# Tuning a helical minibinder against a DUF3168 protein

The target was a DUF3168 domain-containing protein from Methylobacteriaceae: MIYAGIAALLRADQQLSAVVGDRVYFLDAEQLGDYPDIIQYPSSGAPAETIEGAAPPWTRRISIECRGTTYAEAHRVGEHVLRILNNRVGLADDENIQACRVVSDVPLADDTSSIKRRVLDFRITHSPA

The starting design was a 71-residue minibinder: SPVYAAFKAFKERTLKTIEEADEAYEEFKRFAEEEAAKTKDPDTKRRISYIIMNYSAHVAYVRLKLREAAQ

Predicted complex (target, then binder):
């Protein structure tokens, strides 16, 4: 599964894991308390199981939400995610990434939230490894 | 929730081989799906599916580490 493969890649990077630890989650994290962290989910509210086309390779848009207690922290996490994922190819667990490109990079300015967010959308072309 | 409690316990397992990681995932998934079948509440079913996904991500990381150690 591509989400599991992406999470494994992010958690395996020493610089990023020094900041977020193993706090890379899919959708609503069942335990929210430690920041910074990363949440991944399908972009634009599409169901997680929706796959474009019947046969590989598949192309989908995935949101990587970088969360921190400050904008600088959320920004820093996002820089690591960009370094790891933008233009990435190769093995991601049981998936092979053929193309991975950031297509949106938006800071969410919500002055009412103590948690600051930077959302990176990636367009990812992948197939079974 | 019994699925979340199982998730925490499964994360503490020592997995020494790819086969052990695959077996642990299938065991957890089967348990979680059985728990999801006990309710008609779509929110509870959705939360269980998220926990299955998060355990999938854990075993994917374990498989990555095991492959690196074998190199």
């Amino acid at each position: 599964m591509i989400y599991a493969g992406i999470a494994a890649l992010l958690r395996a990077d020493q610089q990023l894991s020094a900041v977020v630890g193993d706090r890379v989650y899919f959708l609503d994290a069942e335990q929210l308390g430690d920041y910074p962290d990363i949440i991944q989910y399908p972009s634009s509210g599409a169901p997680a199981e929706t796959i474009e086309g019947a046969a590989p390779p598949w192309t989908r848009r995935i949101s990587i939400e970088c969360r921190g207690t400050t904008y600088a922290e959320a920004h820093r996490v996002g820089e690591h995610v960009l370094r790891i994922l933008n233009n990435r190819v190769g093995l991601a667990d049981d998936e092979n990434i053929q193309a991975c490109r950031v297509v949106s990079d938006v800071p969410l300015a919500d002055d009412t939230s103590s948690i600051k967010r930077r959302v990176l959308d990636f367009r990812i072309t992948h197939s079974p490894a | 929730s019994p699925v979340y409690a199982a998730f925490k316990a499964f994360k503490e397992r020592t997995l020494k081989t790819i086969e052990e990681a695959d077996e642990a995932y299938e065991e957890f998934k089967r348990f979680a799906e059985e728990e999801a079948a006990k309710t008609k509440d779509p929110d509870t079913k959705r939360r269980i599916s998220y926990i299955i996904m998060n355990y999938s991500a854990h075993v994917a990381y374990v498989r990555l580490k095991l492959r690196e150690a074998a190199q």

The site combined a target helix rich in alanine (A4, A8, R11, A12) with M1, the stretch from F26 to E30, and the acidic loop residue D93. The binder covered it mainly with its third helix, with help from its first.

All structures here were computed, and the effect of each mutation was inferred from those models rather than measured. Each candidate was built from and compared with the template, meaning the best design so far.

## Y4E and F7Q

The first candidate replaced two aromatics on the binder's first helix. Y4 had rested against target E30, which F7 only grazed. Together, the mutations were predicted to be highly detrimental to binding.

The model could not place the binder reliably. A glutamate beside E30 may have been repelled, though losing either ring could also explain the result.

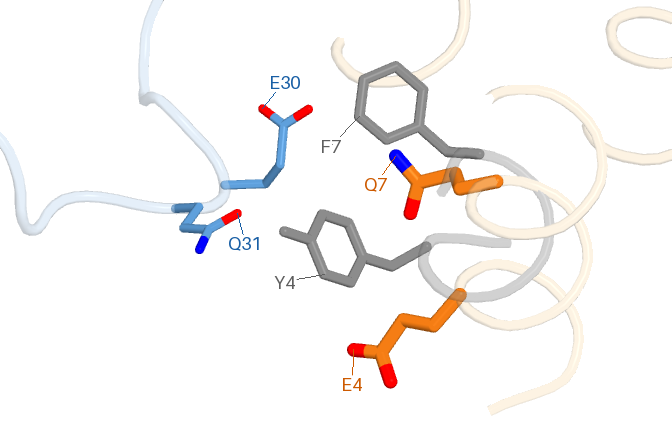
Y4E and F7Q laid onto the template's pose near target E30 and Q31, with old side chains gray, new ones orange and target residues blue. Here and below, any dashes link polar atoms that lie close in one sampled model; a bond that most other predictions lack is treated as absent in the text.

## F7K

Here binder F7, at the fringe of target E30, alone became lysine. The variant's predicted engagement with the target faded sharply.

Again no dependable pose emerged, even though lysine might have paired with E30. With so little target contact to lose, the ring may have mattered for supporting the binder's own helices.

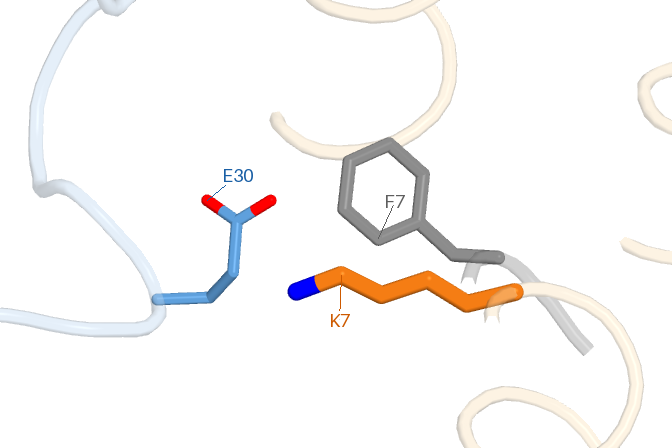
F7K laid onto the template's pose, with target E30.

## K11R

Binder K11, which just brushed target D22, became arginine. This binder was expected to stick far better than the template.

The arginine formed a salt bridge with D22, and binder H58 gained a hydrogen bond to the target's own R11. Arginine's longer reach and broad charged tip probably suited the aspartate, outweighing the nearby positive charge of target R11. K11R entered the template.

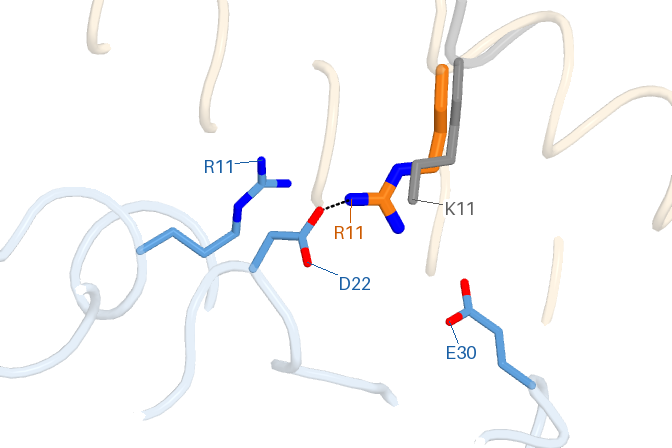
K11R with target R11, D22 and E30.

## R11D and S56G

This candidate reversed the charge of binder R11, the partner of target D22, and trimmed S56, which lightly met target M1 and A4. The computed binding verdict was strongly unfavorable.

The binder had no convincing placement. An aspartate facing D22 would turn attraction into repulsion, and glycine may also have loosened the third helix.

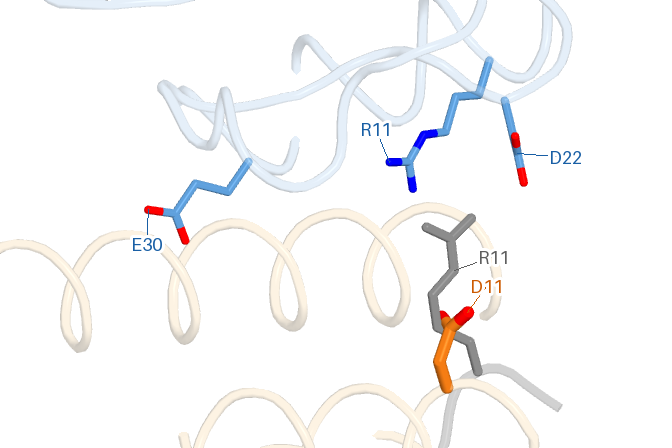
R11D with target R11, D22 and E30.

## Y50F and Y61F

Two binder tyrosines lost their hydroxyls. Y50 had lain against target F26 and L27, and Y61 against target A8, R11 and A12. The modelled effect on binding was a large reduction.

Both phenylalanines kept those neighbors, but the hydrogen bond from binder H58 to target R11 disappeared. One or both hydroxyls seemed to matter beyond simple packing.

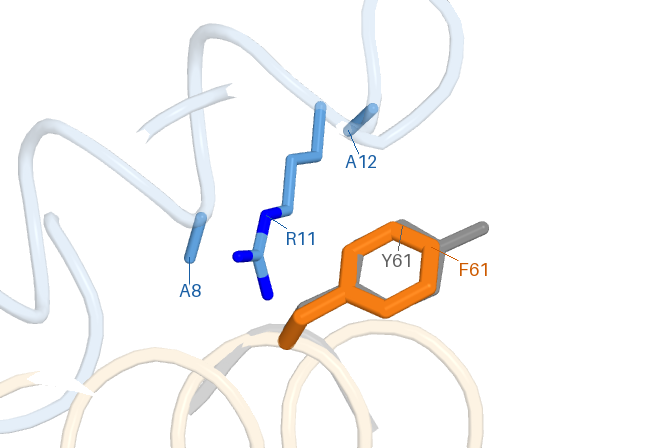
Y61F with target A8, R11 and A12.

## A57F and L64I

Binder A57 had sat on target A4, and L64 on target A8 and A12. Swapping in phenylalanine and isoleucine was predicted to harm binding severely.

F57 reached widely, touching target Y3, A4, A7, V24, Y25, F26 and Q40, with a backbone hydrogen bond to target R11. I64 met A8 and D93 but left A12. More contacts did not make a better design: the ring may have crowded a close approach, or the branched isoleucine may have fitted poorly.

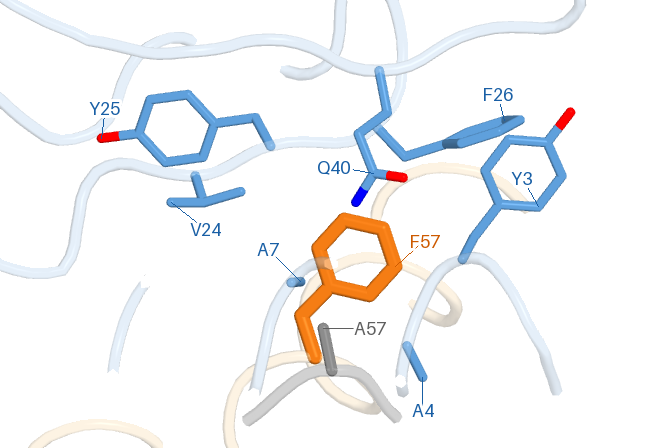
A57F with target Y3, A4, A7, V24, Y25, F26 and Q40.

## Y61F

This time only binder Y61, lying over target A8, R11 and A12, became phenylalanine. Predicted engagement weakened, though less than when Y50F came with it.

The ring kept its partners and binder Y4 picked up target Q31, but H58 again lost its hydrogen bond to target R11. The Y61 hydroxyl may have helped organize that polar contact.

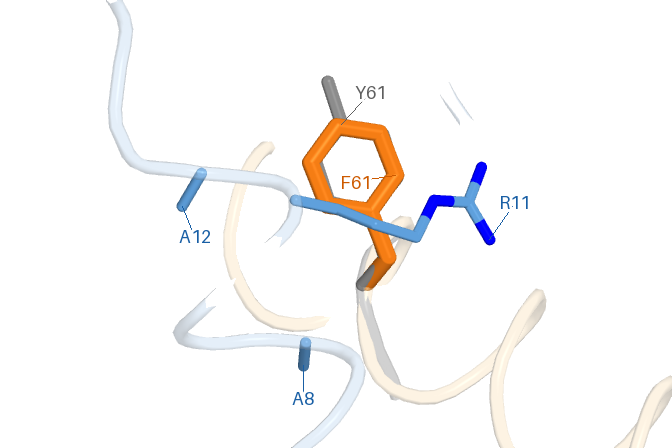
Y61F with target A8, R11 and A12.

## F7G and A60P

Binder F7, which had no lasting target contact in this template, became glycine. A60, nestled against target A4 and D93, became proline. The resulting binder was expected to stick far worse than the template.

The model found no trustworthy arrangement. Proline tends to break helices, and glycine removed whatever support the ring had given, so either could have undermined the fold.

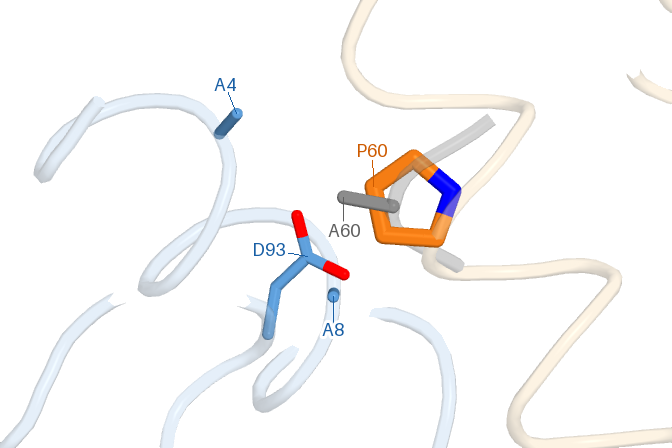
A60P with target A4, A8 and D93.

## E35Q and Y50D

Binder E35 lay on the second helix without a regular target partner, while Y50 leaned on target F26 and L27. For glutamine and aspartate in their places, the computed verdict was favorable.

Q35 stayed clear of the target, and D50 still met F26 and L27. Position 50 apparently did not need a ring, but the contacts did not explain the gain, and neither mutation could be credited alone. Both joined the template.

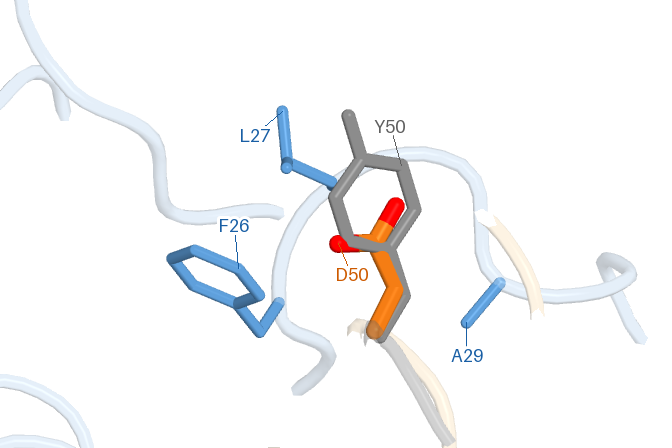
Y50D with target F26, L27 and A29.

## R11Q

Binder R11, salt-bridged to target D22, became neutral glutamine. The modelled effect was a steep drop in binding.

Q11 held no steady contact with the target, and the bond between binder H58 and target R11 vanished too. Removing the like-charge pairing evidently did not pay for losing the salt bridge. The two polar links appeared to be coupled.

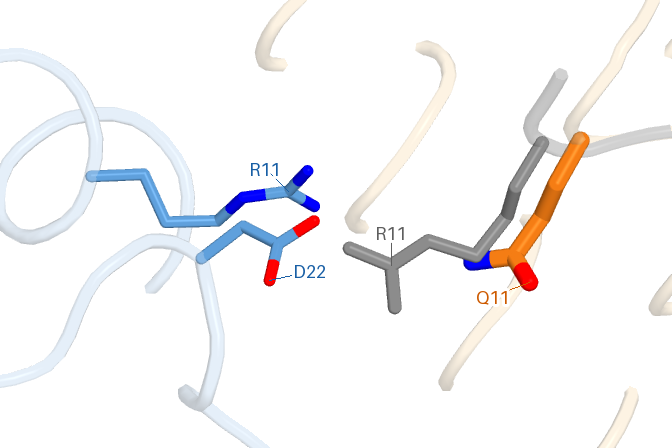
R11Q with target R11 and D22.

## A57W and H58Y

Two neighbors on the binder grew larger: A57, which touched target A4, and H58, which hydrogen-bonded to target R11. The pair was predicted to be very damaging to binding.

No reliable complex emerged. Tryptophan may have been too bulky here, echoing the phenylalanine candidate, while tyrosine probably could not reproduce the histidine's bonding geometry.

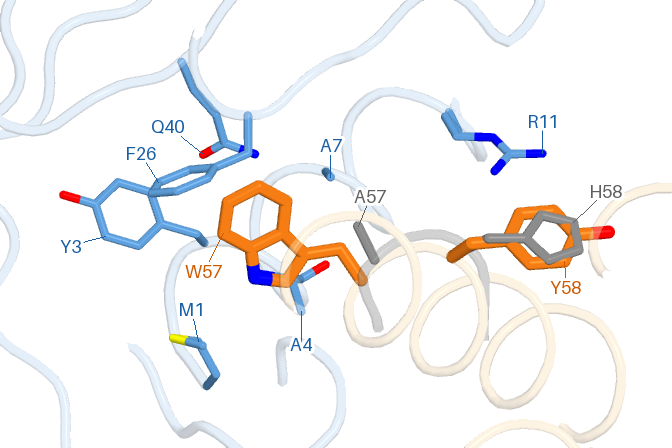
A57W and H58Y laid onto the template's pose, with target M1, Y3, A4, A7, R11, F26 and Q40.

## Y4E and L64D

Acids replaced binder Y4, beside target E30, and L64, which covered target A8, L9 and A12. Predicted engagement fell away steeply.

The binder's position became uncertain. Aspartate would put a charge on a nonpolar patch near target D93, and glutamate would face another acid, so both were plausible causes.

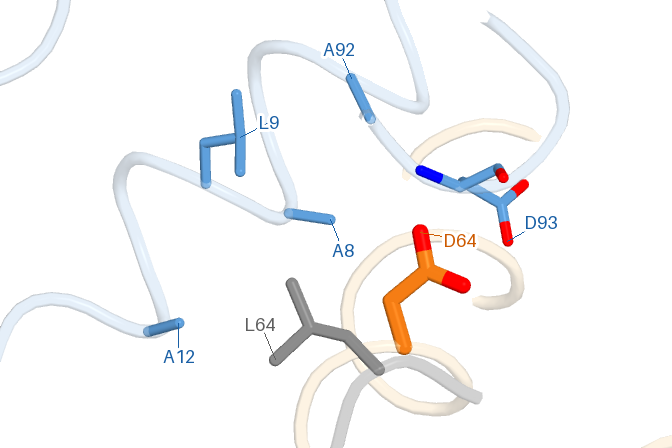
L64D laid onto the template's pose, with target A8, L9, A12, A92 and D93.

## F7Y and A57G

Binder F7, still without a steady target partner, gained a hydroxyl, and A57 lost the methyl that rested on target A4. This binder was expected to stick better than the template.

Y7 made no lasting target contact, while G57 skimmed target A4, A7 and A8. Glycine may have let the helices settle together more comfortably, and tyrosine preserved the ring at position 7. Their contributions were not separated, and both were carried forward.

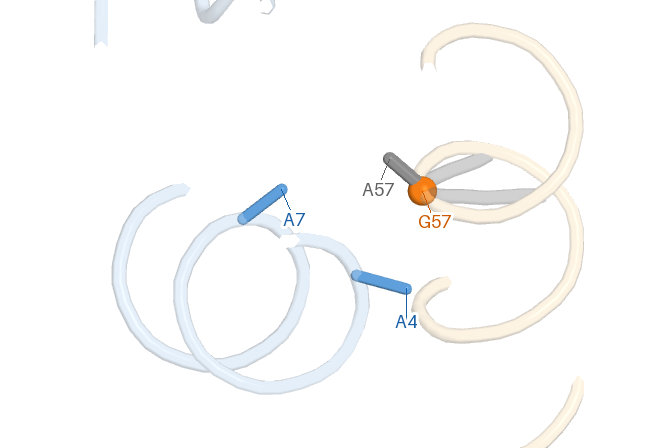
A57G with target A4 and A7.

## R11N and R67E

This candidate changed binder R11, paired with target D22, and binder R67, paired with target D93. The computed verdict was heavily unfavorable.

The model settled on no credible pose. Asparagine could not form the D22 salt bridge, and glutamate would probably repel D93. Given the R11Q result, the first change alone might have been enough.

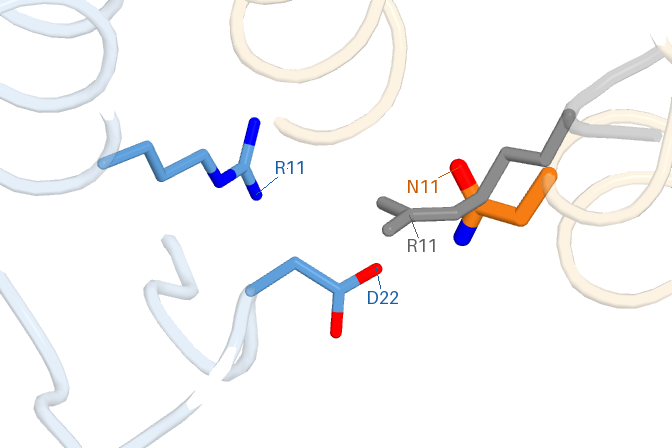
R11N with target R11 and D22.

## R63F and L64Q

Binder R63 had formed a salt bridge with target D93, and L64 had covered target A8 and A12. With phenylalanine and glutamine there, the modelled effect on binding was a major loss.

The placement was again unreliable. The chemistry looked mismatched at both positions, with a greasy ring offered to an acid and a polar amide offered to alanines.

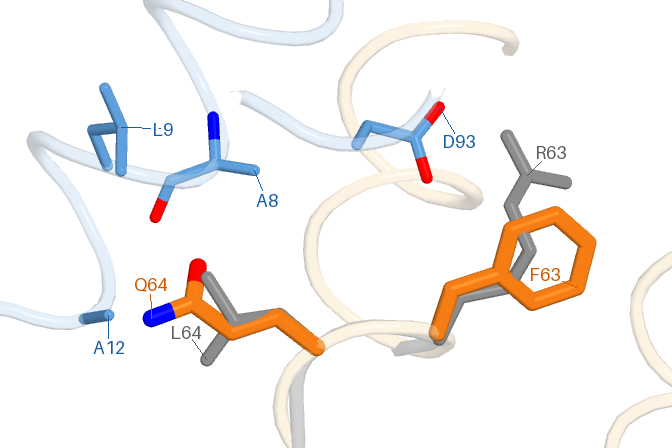
L64Q and R63F laid onto the template's pose, with target A8, L9, A12 and D93.

## D50Y and G57A

Two binder positions returned to their starting residues: D50, against target F26 and L27, and G57, lightly touching target A4, A7 and A8. The reversal was predicted to be detrimental to binding.

Y50 met the same partners as the aspartate, and A57 rested on A4. Since Q35 and Y7 remained, the result suggested that D50, G57 or both had contributed to the earlier gains.

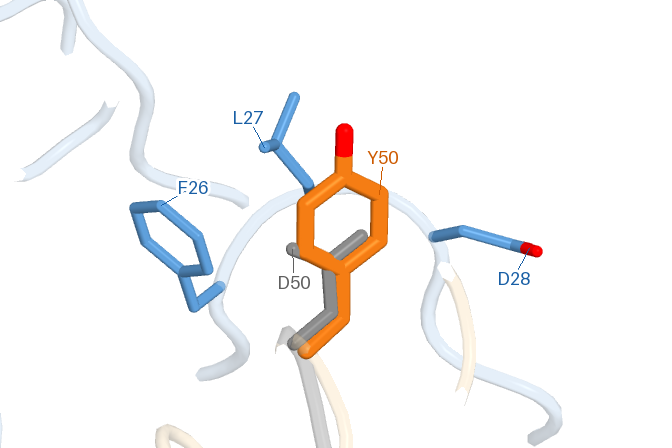
D50Y with target F26, L27 and D28.

## D50Y and Y61W

Tyrosine again replaced binder D50 beside target F26 and L27, while Y61, over target A8, R11 and A12, became tryptophan. Predicted engagement declined.

Both rings kept the same partners, so the contacts offered no explanation. D50Y was common to this candidate and the previous one, hinting at a preference for aspartate, although it was never tested alone.

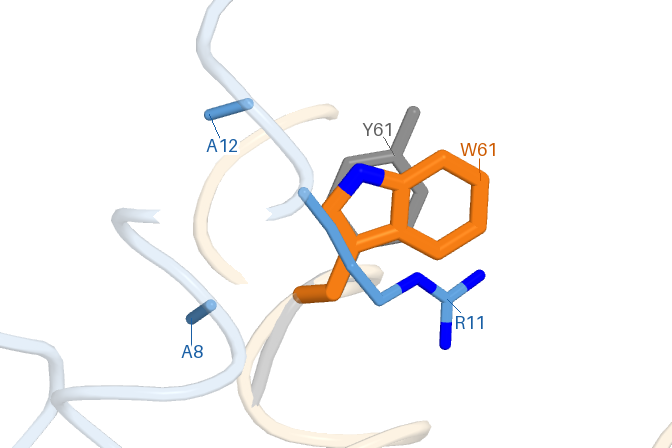
Y61W with target A8, R11 and A12.

## The best design

The best design carried F7Y, K11R, E35Q, Y50D and A57G: SPVYAAYKAFRERTLKTIEEADEAYEEFKRFAEEQAAKTKDPDTKRRISDIIMNYSGHVAYVRLKLREAAQ

It was predicted to bind far better than the starting design, and its interface was modelled with confidence.

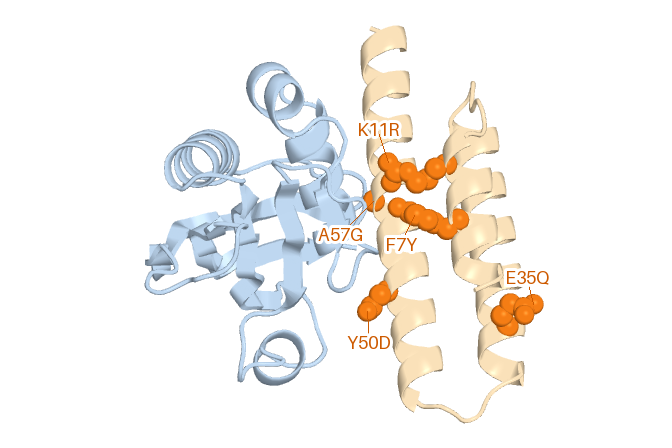
The whole final complex, with the target pale blue, the binder pale orange and side chains that differ from the start as orange spheres.

## What this target wants

The predictions favored a helix lying close against the target's alanines, with arginines reaching to aspartates on either side. The clearest preference was for arginine at binder position 11, pairing with target D22 and accompanied by the hydrogen bond from binder H58 to target R11. Lysine and glutamine both did worse. Binder R63 and R67 paired with target D93, though they were only changed alongside other residues.

Over the target helix, the models favored tyrosine at binder position 61, leucine at 64, and small residues at 57 and 60. Binder M53 and N54, never varied, met target F26, with N54 hydrogen-bonding to its backbone. Aspartate was the tentative preference at 50. On the first helix, the better designs kept Y4 against target E30 and an aromatic at 7, despite that ring's scant target contact.

The predictions argued against bulk at 57, proline at 60, polar residues at 64, and acids facing target D22, E30 or D93. Those warnings came from paired mutations, so they are less certain than the preferences for R11 and Y61 on the binder.